# Designing a minibinder against a Nocardioides aminotransferase

The site posed a problem of mixed chemistry: a binder had to cover exposed aliphatic side chains while also accommodating the serines, backbone groups and charges around them. The target was an aminotransferase class I/II-fold pyridoxal phosphate-dependent enzyme from Nocardioides, possibly a single domain of it.

Target sequence: QTPWSVSAPSVAALVACLQPGVGAESLSRAHQLRGWAAALETGLRERGVEVVPSAAPYVLARVGDGVHAALRDAGIAVRRADTFPGLDSSWVRIAARPVAMTELLLDALDRLGVRA

Starting binder, 93 residues: SREVERVVDEIKSLAANFIRILKDEPLKSREALFKDIASKLESLYRRLERIEEAAPKSDKALLERIRNVKLVAVLLKDIVKSEIAIVRVLMRN

Predicted starting complex, target first:
């Protein structure tokens, strides 16, 4: 799936929300995901991880070679981002999730020594 | 209000242009084009802030409409900025 493919459905959904009479509830989920993504980005950057600014519902992060497999072995599911043209196996796609789950991921990165 | 709906039309136009750029423009051209879209979305957001400030506080439907359009502008700008960052990463490689 190309990067523009991921953005296009999100853009279409946002444009649909411009219809008159669309309530704040429809946008509330997107706003929540933005906040969760921002917290994830902050935690990753504090650890020296290069991140692409949020395009919710996920963050692209350069965690390093072998870190995807190590996180998987530790029970933390992130997706490989090597489906983006030009990205290699050092990049992962991390779903924006509530703070408690983000903390589990960040703690795992600390145990693995990612830019400690 | 007529002002809000003109902003809505401009946001729709910027969204369409953003998609066109993703489909049709080579990678090397994208950063400048996306920066222009992000700048325009920021300007529209600030215009919406002025419209909101001037709106009668009793007109709850209008205020809700403005707030929803503001949120769309912010979220779209976030997507555009994410694509700028992707372009920068890809151009490094």
């Amino acid at each position: 799936q190309t990067p523009w493919s991921v953005s296009a459905p999100s853009v279409a959904a946002l444009v649909a929300c411009l219809q008159p009479g669309v309530g704040a509830e429809s946008l509330s989920r997107a706003h929540q995901l933005r906040g969760w993504a921002a917290a994830l980005e902050t935690g990753l950057r504090e650890r020296g991880v290069e991140v692409v600014p949020s395009a919710a519902p996920y963050v692209l992060a350069r965690v390093g070679d072998g870190v995807h497999a190590a996180l998987r072995d530790a029970g933390i599911a992130v997706r490989r981002a090597d489906t983006f043209p030009g990205l290699d196996s050092s990049w992962v796609r991390i779903a924006a999730r509530p703070v408690a789950m983000t903390e589990l991921l960040l703690d795992a990165l600390d145990r693995l020594g990612v830019r400690a | 209000s007529r002002e809000v709906e003109r902003v809505v039309d401009e946001i729709k136009s910027l969204a369409a242009n953003f998609i066109r750029i993703l489909k049709d423009e080579p990678l090397k051209s994208r950063e400048a084009l996306f920066k222009d879209i992000a700048s325009k979305l920021e300007s529209l957001y600030r215009r919406l802030e002025r419209i909101e400030e001037a709106a009668p506080k009793s007109d709850k439907a209008l205020l809700e409409r403005i707030r929803n359009v503001k949120l769309v502008a912010v979220l779209l700008k976030d997507i555009v900025k994410s694509e700028i960052a992707i372009v920068r990463v890809l151009m490094r490689n």

All structures and outcomes here were computed predictions, not measurements. Mutations were made in the binder, always on the best design so far, called the reference, which was initially the starting binder.

## Design 1: L22A+L71M

Leu22 in binder helix 1 grazed target Ser7, and Leu71 in helix 3 packed against target Leu27 and His31. The predicted binding outlook was neutral. Ala22 brushed target Thr2, while Met71 kept the leucine's partners, as might be expected of a similarly sized nonpolar side chain.

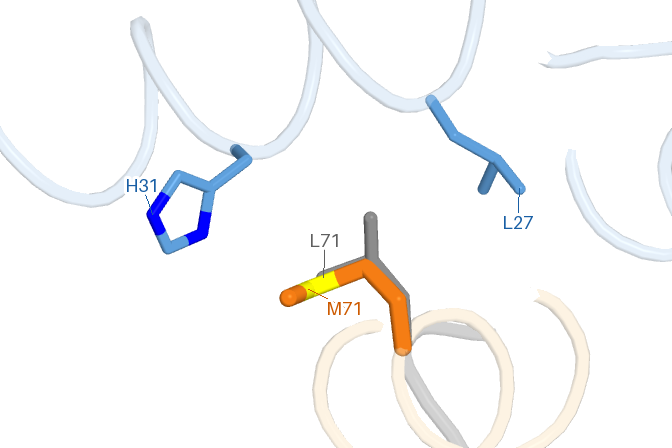
L71M beside target Leu27 and His31, with the old side chain gray, the new one orange and target residues blue. Throughout, dashed lines are the polar contacts of just the one model drawn; the text goes by what most predictions agree on, which may be fewer bonds.

## Design 2: L22Q+I79L

Binder Leu22 lay just within reach of target Ser7, and Ile79 in helix 3 covered target Ser10 and Val11. As far as predicted binding went, the pair was neutral. Gln22 hydrogen-bonded to target Ser7 and Leu79 additionally reached target Leu14 and Ala55, but the extra contacts brought no evident gain.

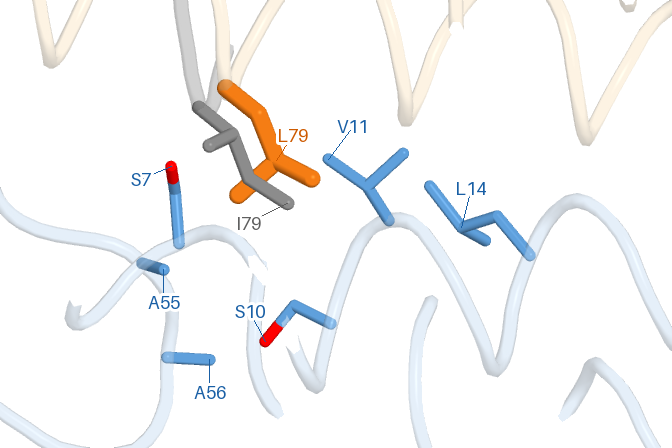
I79L among target Ser10, Val11, Leu14 and Ala55.

## Design 3: I19L+L71A

Ile19 in binder helix 1 rested on target Ala8 and Val11, and Leu71 on target Leu27 and His31. With these mutations, binding would probably be unchanged. Leu19 kept the same partners, whereas Ala71 only skimmed its own, suggesting that bulk at 71 was dispensable.

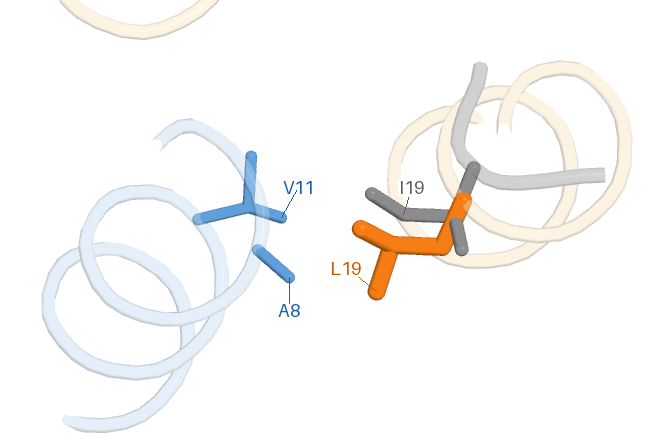
I19L beside target Ala8 and Val11.

## Design 4: A15L+L71I+N93L

Ala15 in binder helix 1 grazed target Val11 and Val15, Leu71 met target Leu27 and His31, and the terminal Asn93 hydrogen-bonded to the backbone of target Gly86. The complex was predicted to be far looser than the reference's. No reliable binding mode emerged. Leucine may have crowded the space at 15, though no mutation was isolated.

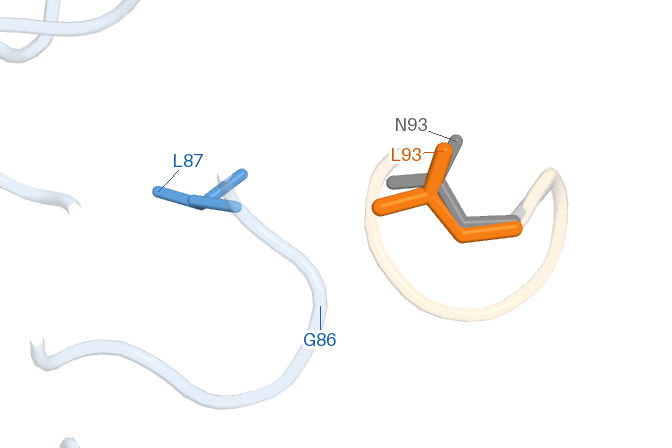
N93L near target Gly86 and Leu87.

## Design 5: I19L+L76M+K81E

Binder Ile19 touched target Ala8 and Val11; in helix 3, Leu76 touched target Val11 and Lys81 had no steady partner. The binder was predicted to perform like the reference. Leu19 retained only target Ala8 and Met76 moved to target Leu14, apparently trading one nonpolar contact for another. Glu81 stayed out of contact.

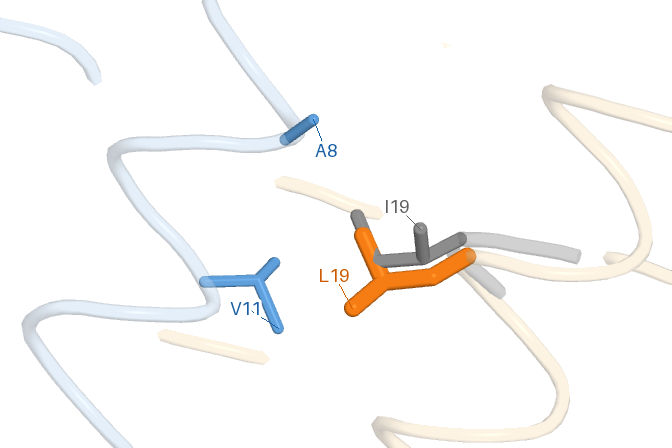
I19L with target Ala8 and Val11.

## Design 6: K57E+K60E

Binder Lys57, in a loop, and Lys60, in helix 3, had no lasting target contacts. The computed binding outlook was neutral. Neither glutamate found a partner, so the charge reversals were probably too remote to matter.

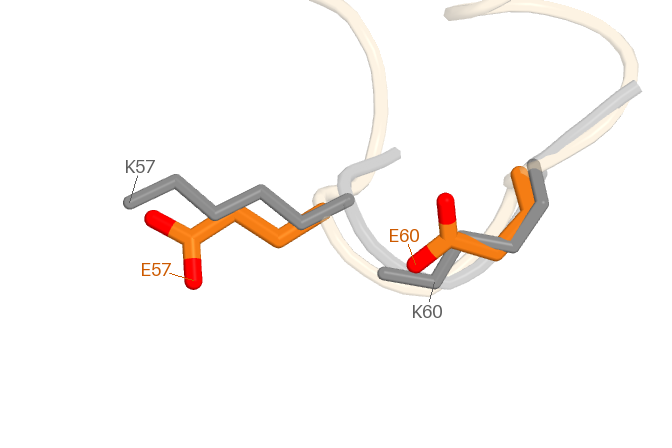
K57E and K60E, with no target residue close enough to draw.

## Design 7: R2E+I19R

In binder helix 1, Arg2 lay off the interface and Ile19 packed against target Ala8 and Val11. For predicted binding, the mutations were neutral. Glu2 made no steady contact, and Arg19 still lay against target Val11, perhaps using its aliphatic stem in place of isoleucine.

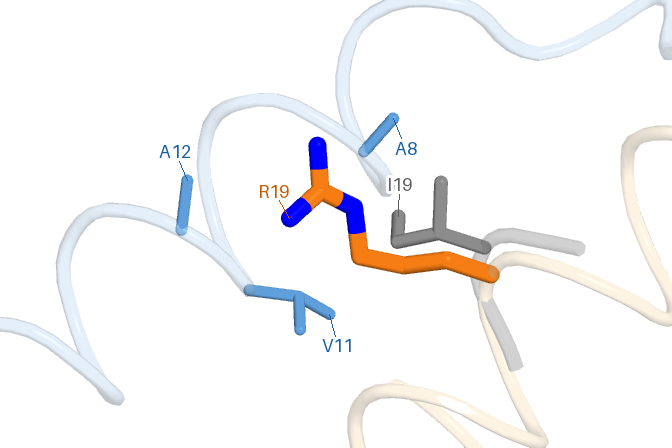
I19R near target Ala8, Val11 and Ala12.

## Design 8: I86L+L90F

Late in binder helix 3, Ile86 touched target Val52 and Leu90 touched target Gly86. These mutations would probably leave binding as it was. Leu86 kept its partner and Phe90 spread across target Pro85, Gly86 and Leu87. Covering more of that loop apparently added little.

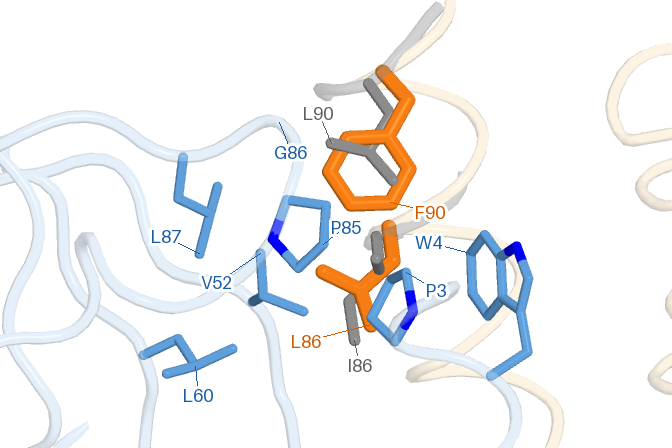
L90F and I86L near target Val52, Pro85, Gly86 and Leu87.

## Design 9: L76I+R92G

Binder Leu76 contacted target Val11, while Arg92, at the end of helix 3, formed a salt bridge with target Glu50 close to the like-charged target Arg62. The modelled complex was about as tight as the reference's. Ile76 added target Leu14, and Gly92 lost both charge interactions. That attraction and repulsion may have roughly cancelled.

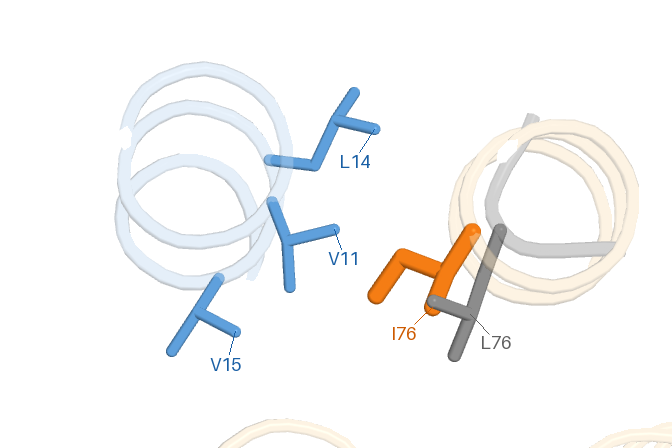
L76I beside target Val11, Leu14 and Val15.

## Design 10: L76M+I86R

Binder Leu76 sat on target Val11, and Ile86 on target Val52. The binder was predicted to outperform the reference, and both mutations were carried forward. Met76 stayed on target Val11, but Arg86 lay against Trp4 and Ser5 in the target's N-terminal loop. Binder Leu22 and Ile79 gained packing on target Ala8 and Ser7, respectively.

Arginine's long stem and flat guanidinium could suit an aromatic ring beside polar groups. L76M had been part of a neutral design, which pointed toward Arg86 without isolating it.

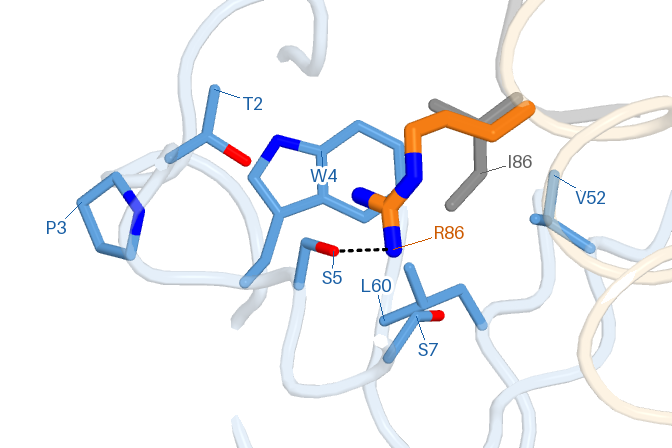
I86R near target Trp4, Ser5 and Val52.

## Design 11: I19L+R65V

Binder Ile19 now touched only target Ala8. Arg65 in helix 3 hydrogen-bonded to the backbone of target Leu18 and packed against target Pro20. The predicted binding outlook was positive, and this became the reference. Leu19 kept target Ala8, Val65 had no steady partner, and binder Met76 gained target Leu14. The contacts did not clearly explain the improvement, although the Arg65 hydrogen bond was evidently expendable.

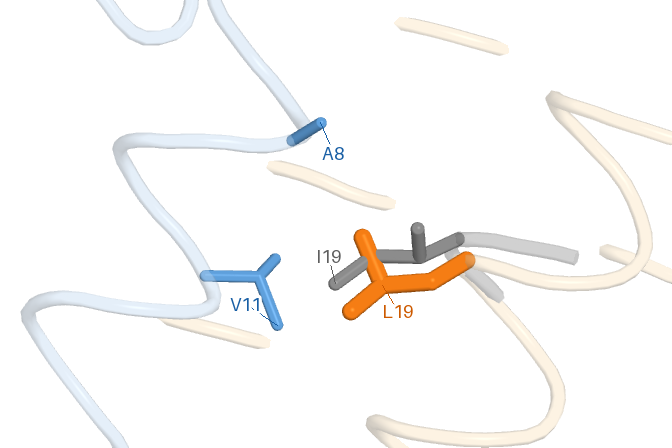
I19L next to target Ala8 and Val11.

## Design 12: A85S+R92Y

Ala85 in binder helix 3 packed against target Val52, and Arg92 paired with target Glu50 near target Arg62. As far as predicted binding went, the pair was strongly detrimental. The binder could not be placed with confidence. Since design 9 had tolerated losing the salt bridge, a hydroxyl against valine or the bulk of tyrosine seemed likelier causes.

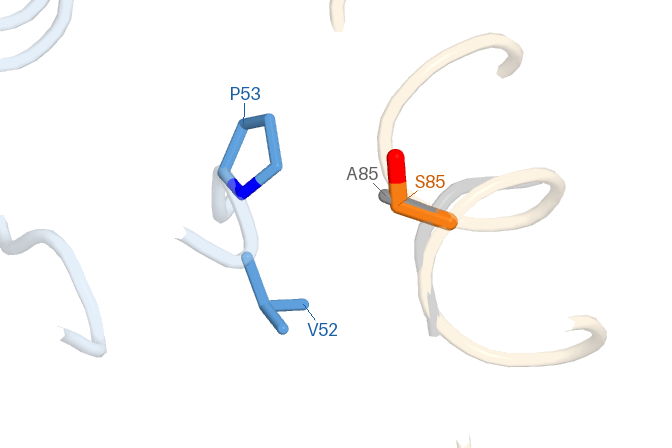
A85S beside target Val52 and Pro53.

## Design 13: N68L+R86V

Asn68 in binder helix 3 touched target Leu27, and Arg86 lay along target Trp4 and Ser5. With these mutations, binding would probably be severely compromised. No dependable arrangement was found. Valine lacked arginine's reach, but the effect of Leu68 could not be separated.

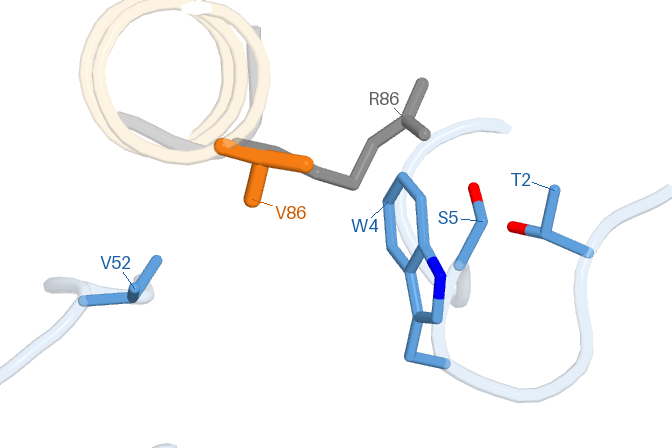
R86V near target Trp4, Ser5 and Val52.

## Design 14: E3A+S29N+V80A

Binder Glu3, Ser29 and Val80, in helices 1, 2 and 3 respectively, had no steady target contacts. The complex was predicted to be tighter than the reference's, and all three mutations were kept. The new residues also stayed off the interface. Binder Leu19, Leu22 and Val89 gained target Val11, Ser7 and Trp91, respectively, while other contacts lapsed. The helices may have settled differently, but the cause was unclear.

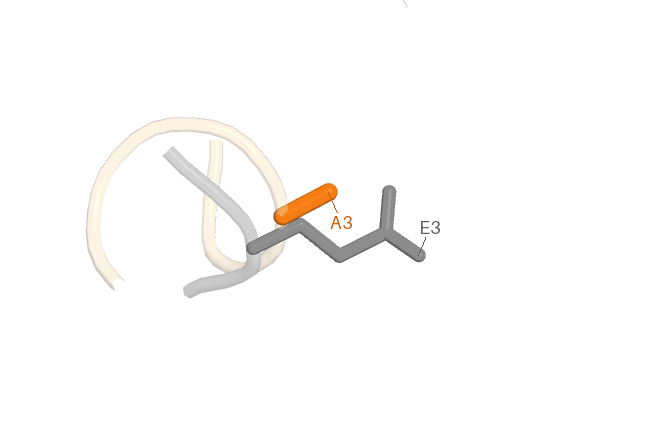
E3A, with no target residue close enough to draw.

## Design 15: K12E+R86K

Lys12 in binder helix 1 packed against target Leu18, and Arg86 against target Trp4 and Ser5. The binder was predicted to fall far below the reference. Glu12 only brushed target Val15 and Leu18. Lys86 packed on target Trp4 and hydrogen-bonded to its backbone, but left Ser5. Binder Glu83 lost its hydrogen bond to target Ser5, and Leu90 lost target Trp4. Positive charge at 86 may not have sufficed, though weaker packing at 12 could also have contributed.

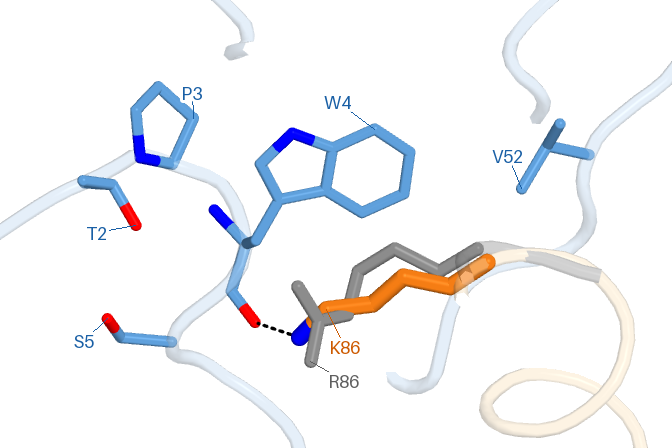
R86K beside target Trp4 and Ser5.

## Design 16: R67H+E83A

In binder helix 3, Arg67 grazed target Ser28, while Glu83 hydrogen-bonded to target Ser5 and Ser7. The computed binding outlook was strongly negative. Neither new residue held a contact, and binder Leu22 and Ile79 lost target Ser7. Removing a carboxylate well suited to accepting hydrogen bonds from serines was the likelier cause.

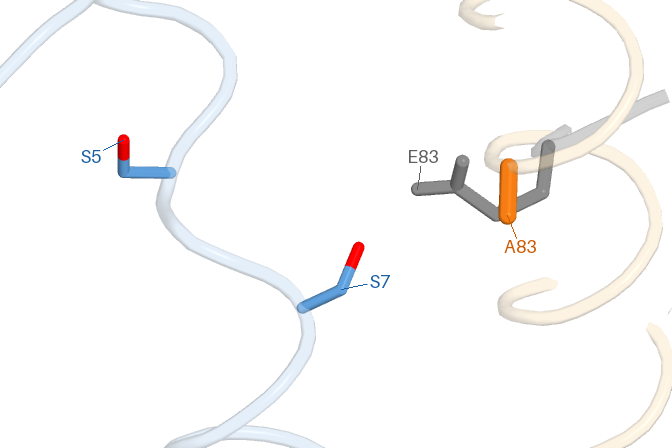
E83A beside target Ser5 and Ser7.

## Design 17: A15Q+E83R+A85S

Binder Ala15 lightly touched target Val11 and Val15, Glu83 bridged target Ser5 and Ser7, and Ala85 met target Val52. For predicted binding, the combination was highly detrimental. The binder's placement was uncertain. Arginine could not accept hydrogen bonds as glutamate had, but enlarging Ala15 and introducing Ser85 had also each accompanied an earlier loss.

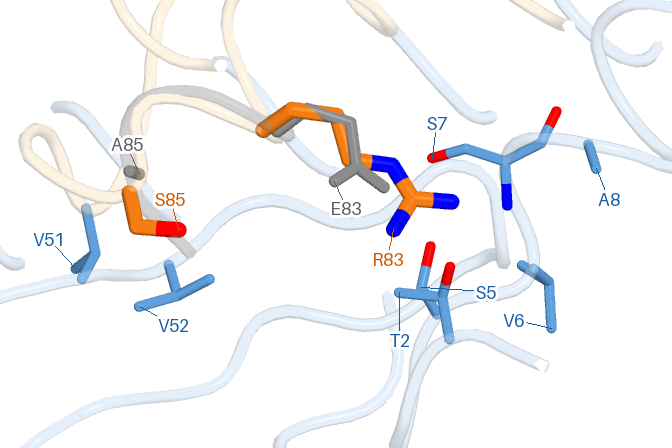
E83R and A85S laid onto the reference's pose, near target Ser5, Ser7 and Val52.

## Design 18: I79V+R86I

Binder Ile79 nestled among target Ser7, Ser10, Val11 and Ala55, and Arg86 covered target Trp4 and Ser5. These mutations would probably weaken binding greatly. Val79 lost target Ser10 and Val11, Ile86 kept only target Trp4, and binder Leu90 lost that tryptophan. Both shorter side chains seemed to leave surface uncovered.

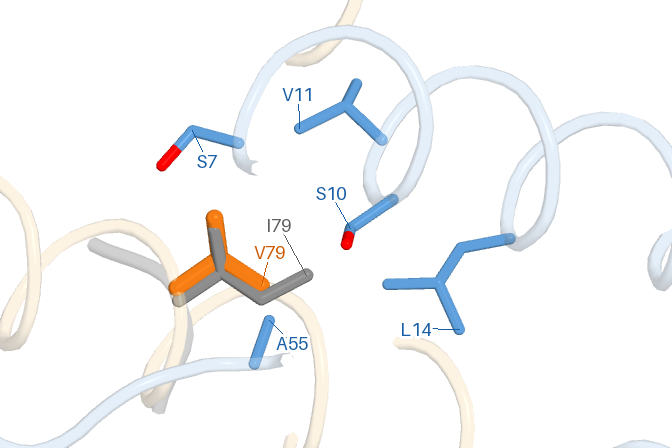
I79V among target Ser7, Ser10, Val11 and Ala55.

## Design 19: I79Q+R86V

Binder Ile79 contacted target Ser7, Ser10, Val11 and Ala55, while Arg86 contacted target Trp4 and Ser5. The modelled complex was far looser than the reference's. Gln79 hydrogen-bonded to target Ser7 but lost Ser10 and Val11, and Val86 touched only target Trp4. The new hydrogen bond apparently could not offset the packing lost at both positions.

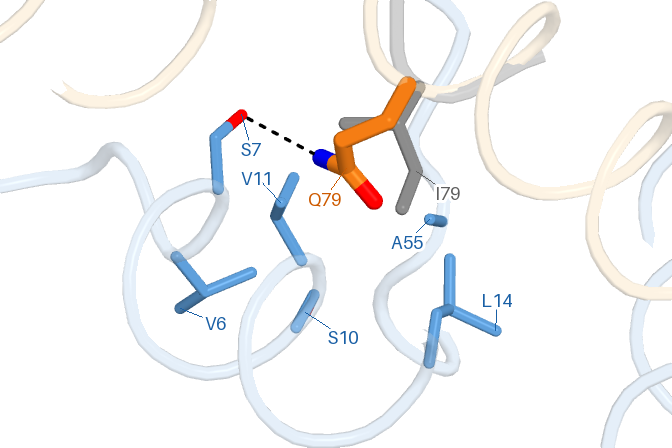
I79Q among target Ser7, Ser10, Val11 and Ala55.

## The resulting binder

Design 14 was the best overall. It carried E3A+I19L+S29N+R65V+L76M+V80A+I86R, had a confidently modelled interface, and was predicted to bind far better than the starting binder.

Final sequence: SRAVERVVDEIKSLAANFLRILKDEPLKNREALFKDIASKLESLYRRLERIEEAAPKSDKALLEVIRNVKLVAVLMKDIAKSEIARVRVLMRN

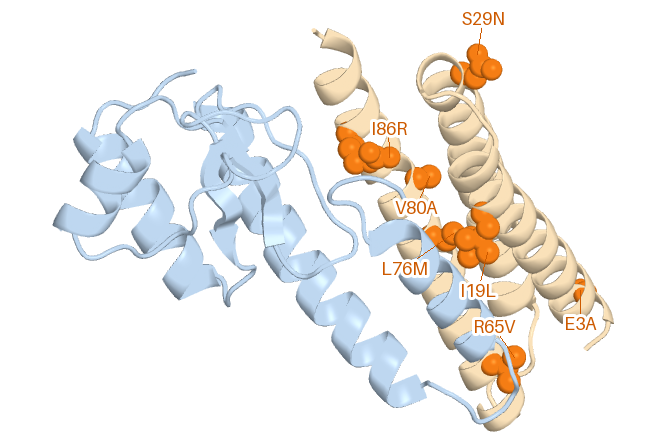
The final complex, with the target pale blue, the binder pale orange and side chains that differ from the start as orange spheres.

## What the target wants from a binder

The predictions favored a nonpolar face over target Val11, Leu14, Leu18 and Leu27, supplied chiefly by binder Val72, Leu75, Met76 and Ile79, with Val8, Phe18 and Leu19 from helix 1. Position 79 appeared to need an aliphatic side chain the size of isoleucine or leucine.

At the target's N-terminal loop, they favored binder Glu83 to hydrogen-bond with target Ser5 and Ser7, and Arg86 to lie along target Trp4 and Ser5. Every design that replaced either was predicted to bind far worse, although each also carried other mutations. Binder Asp78 retained a salt bridge to target Arg34, but its value went untested.

Binder positions 19, 22, 71 and 76 accepted some variety, and the interactions of Arg65 and Arg92 seemed optional. With the same caveat about combined mutations, the predictions argued against enlarging binder Ala15, putting serine at 85, or placing a shorter or polar side chain at 79.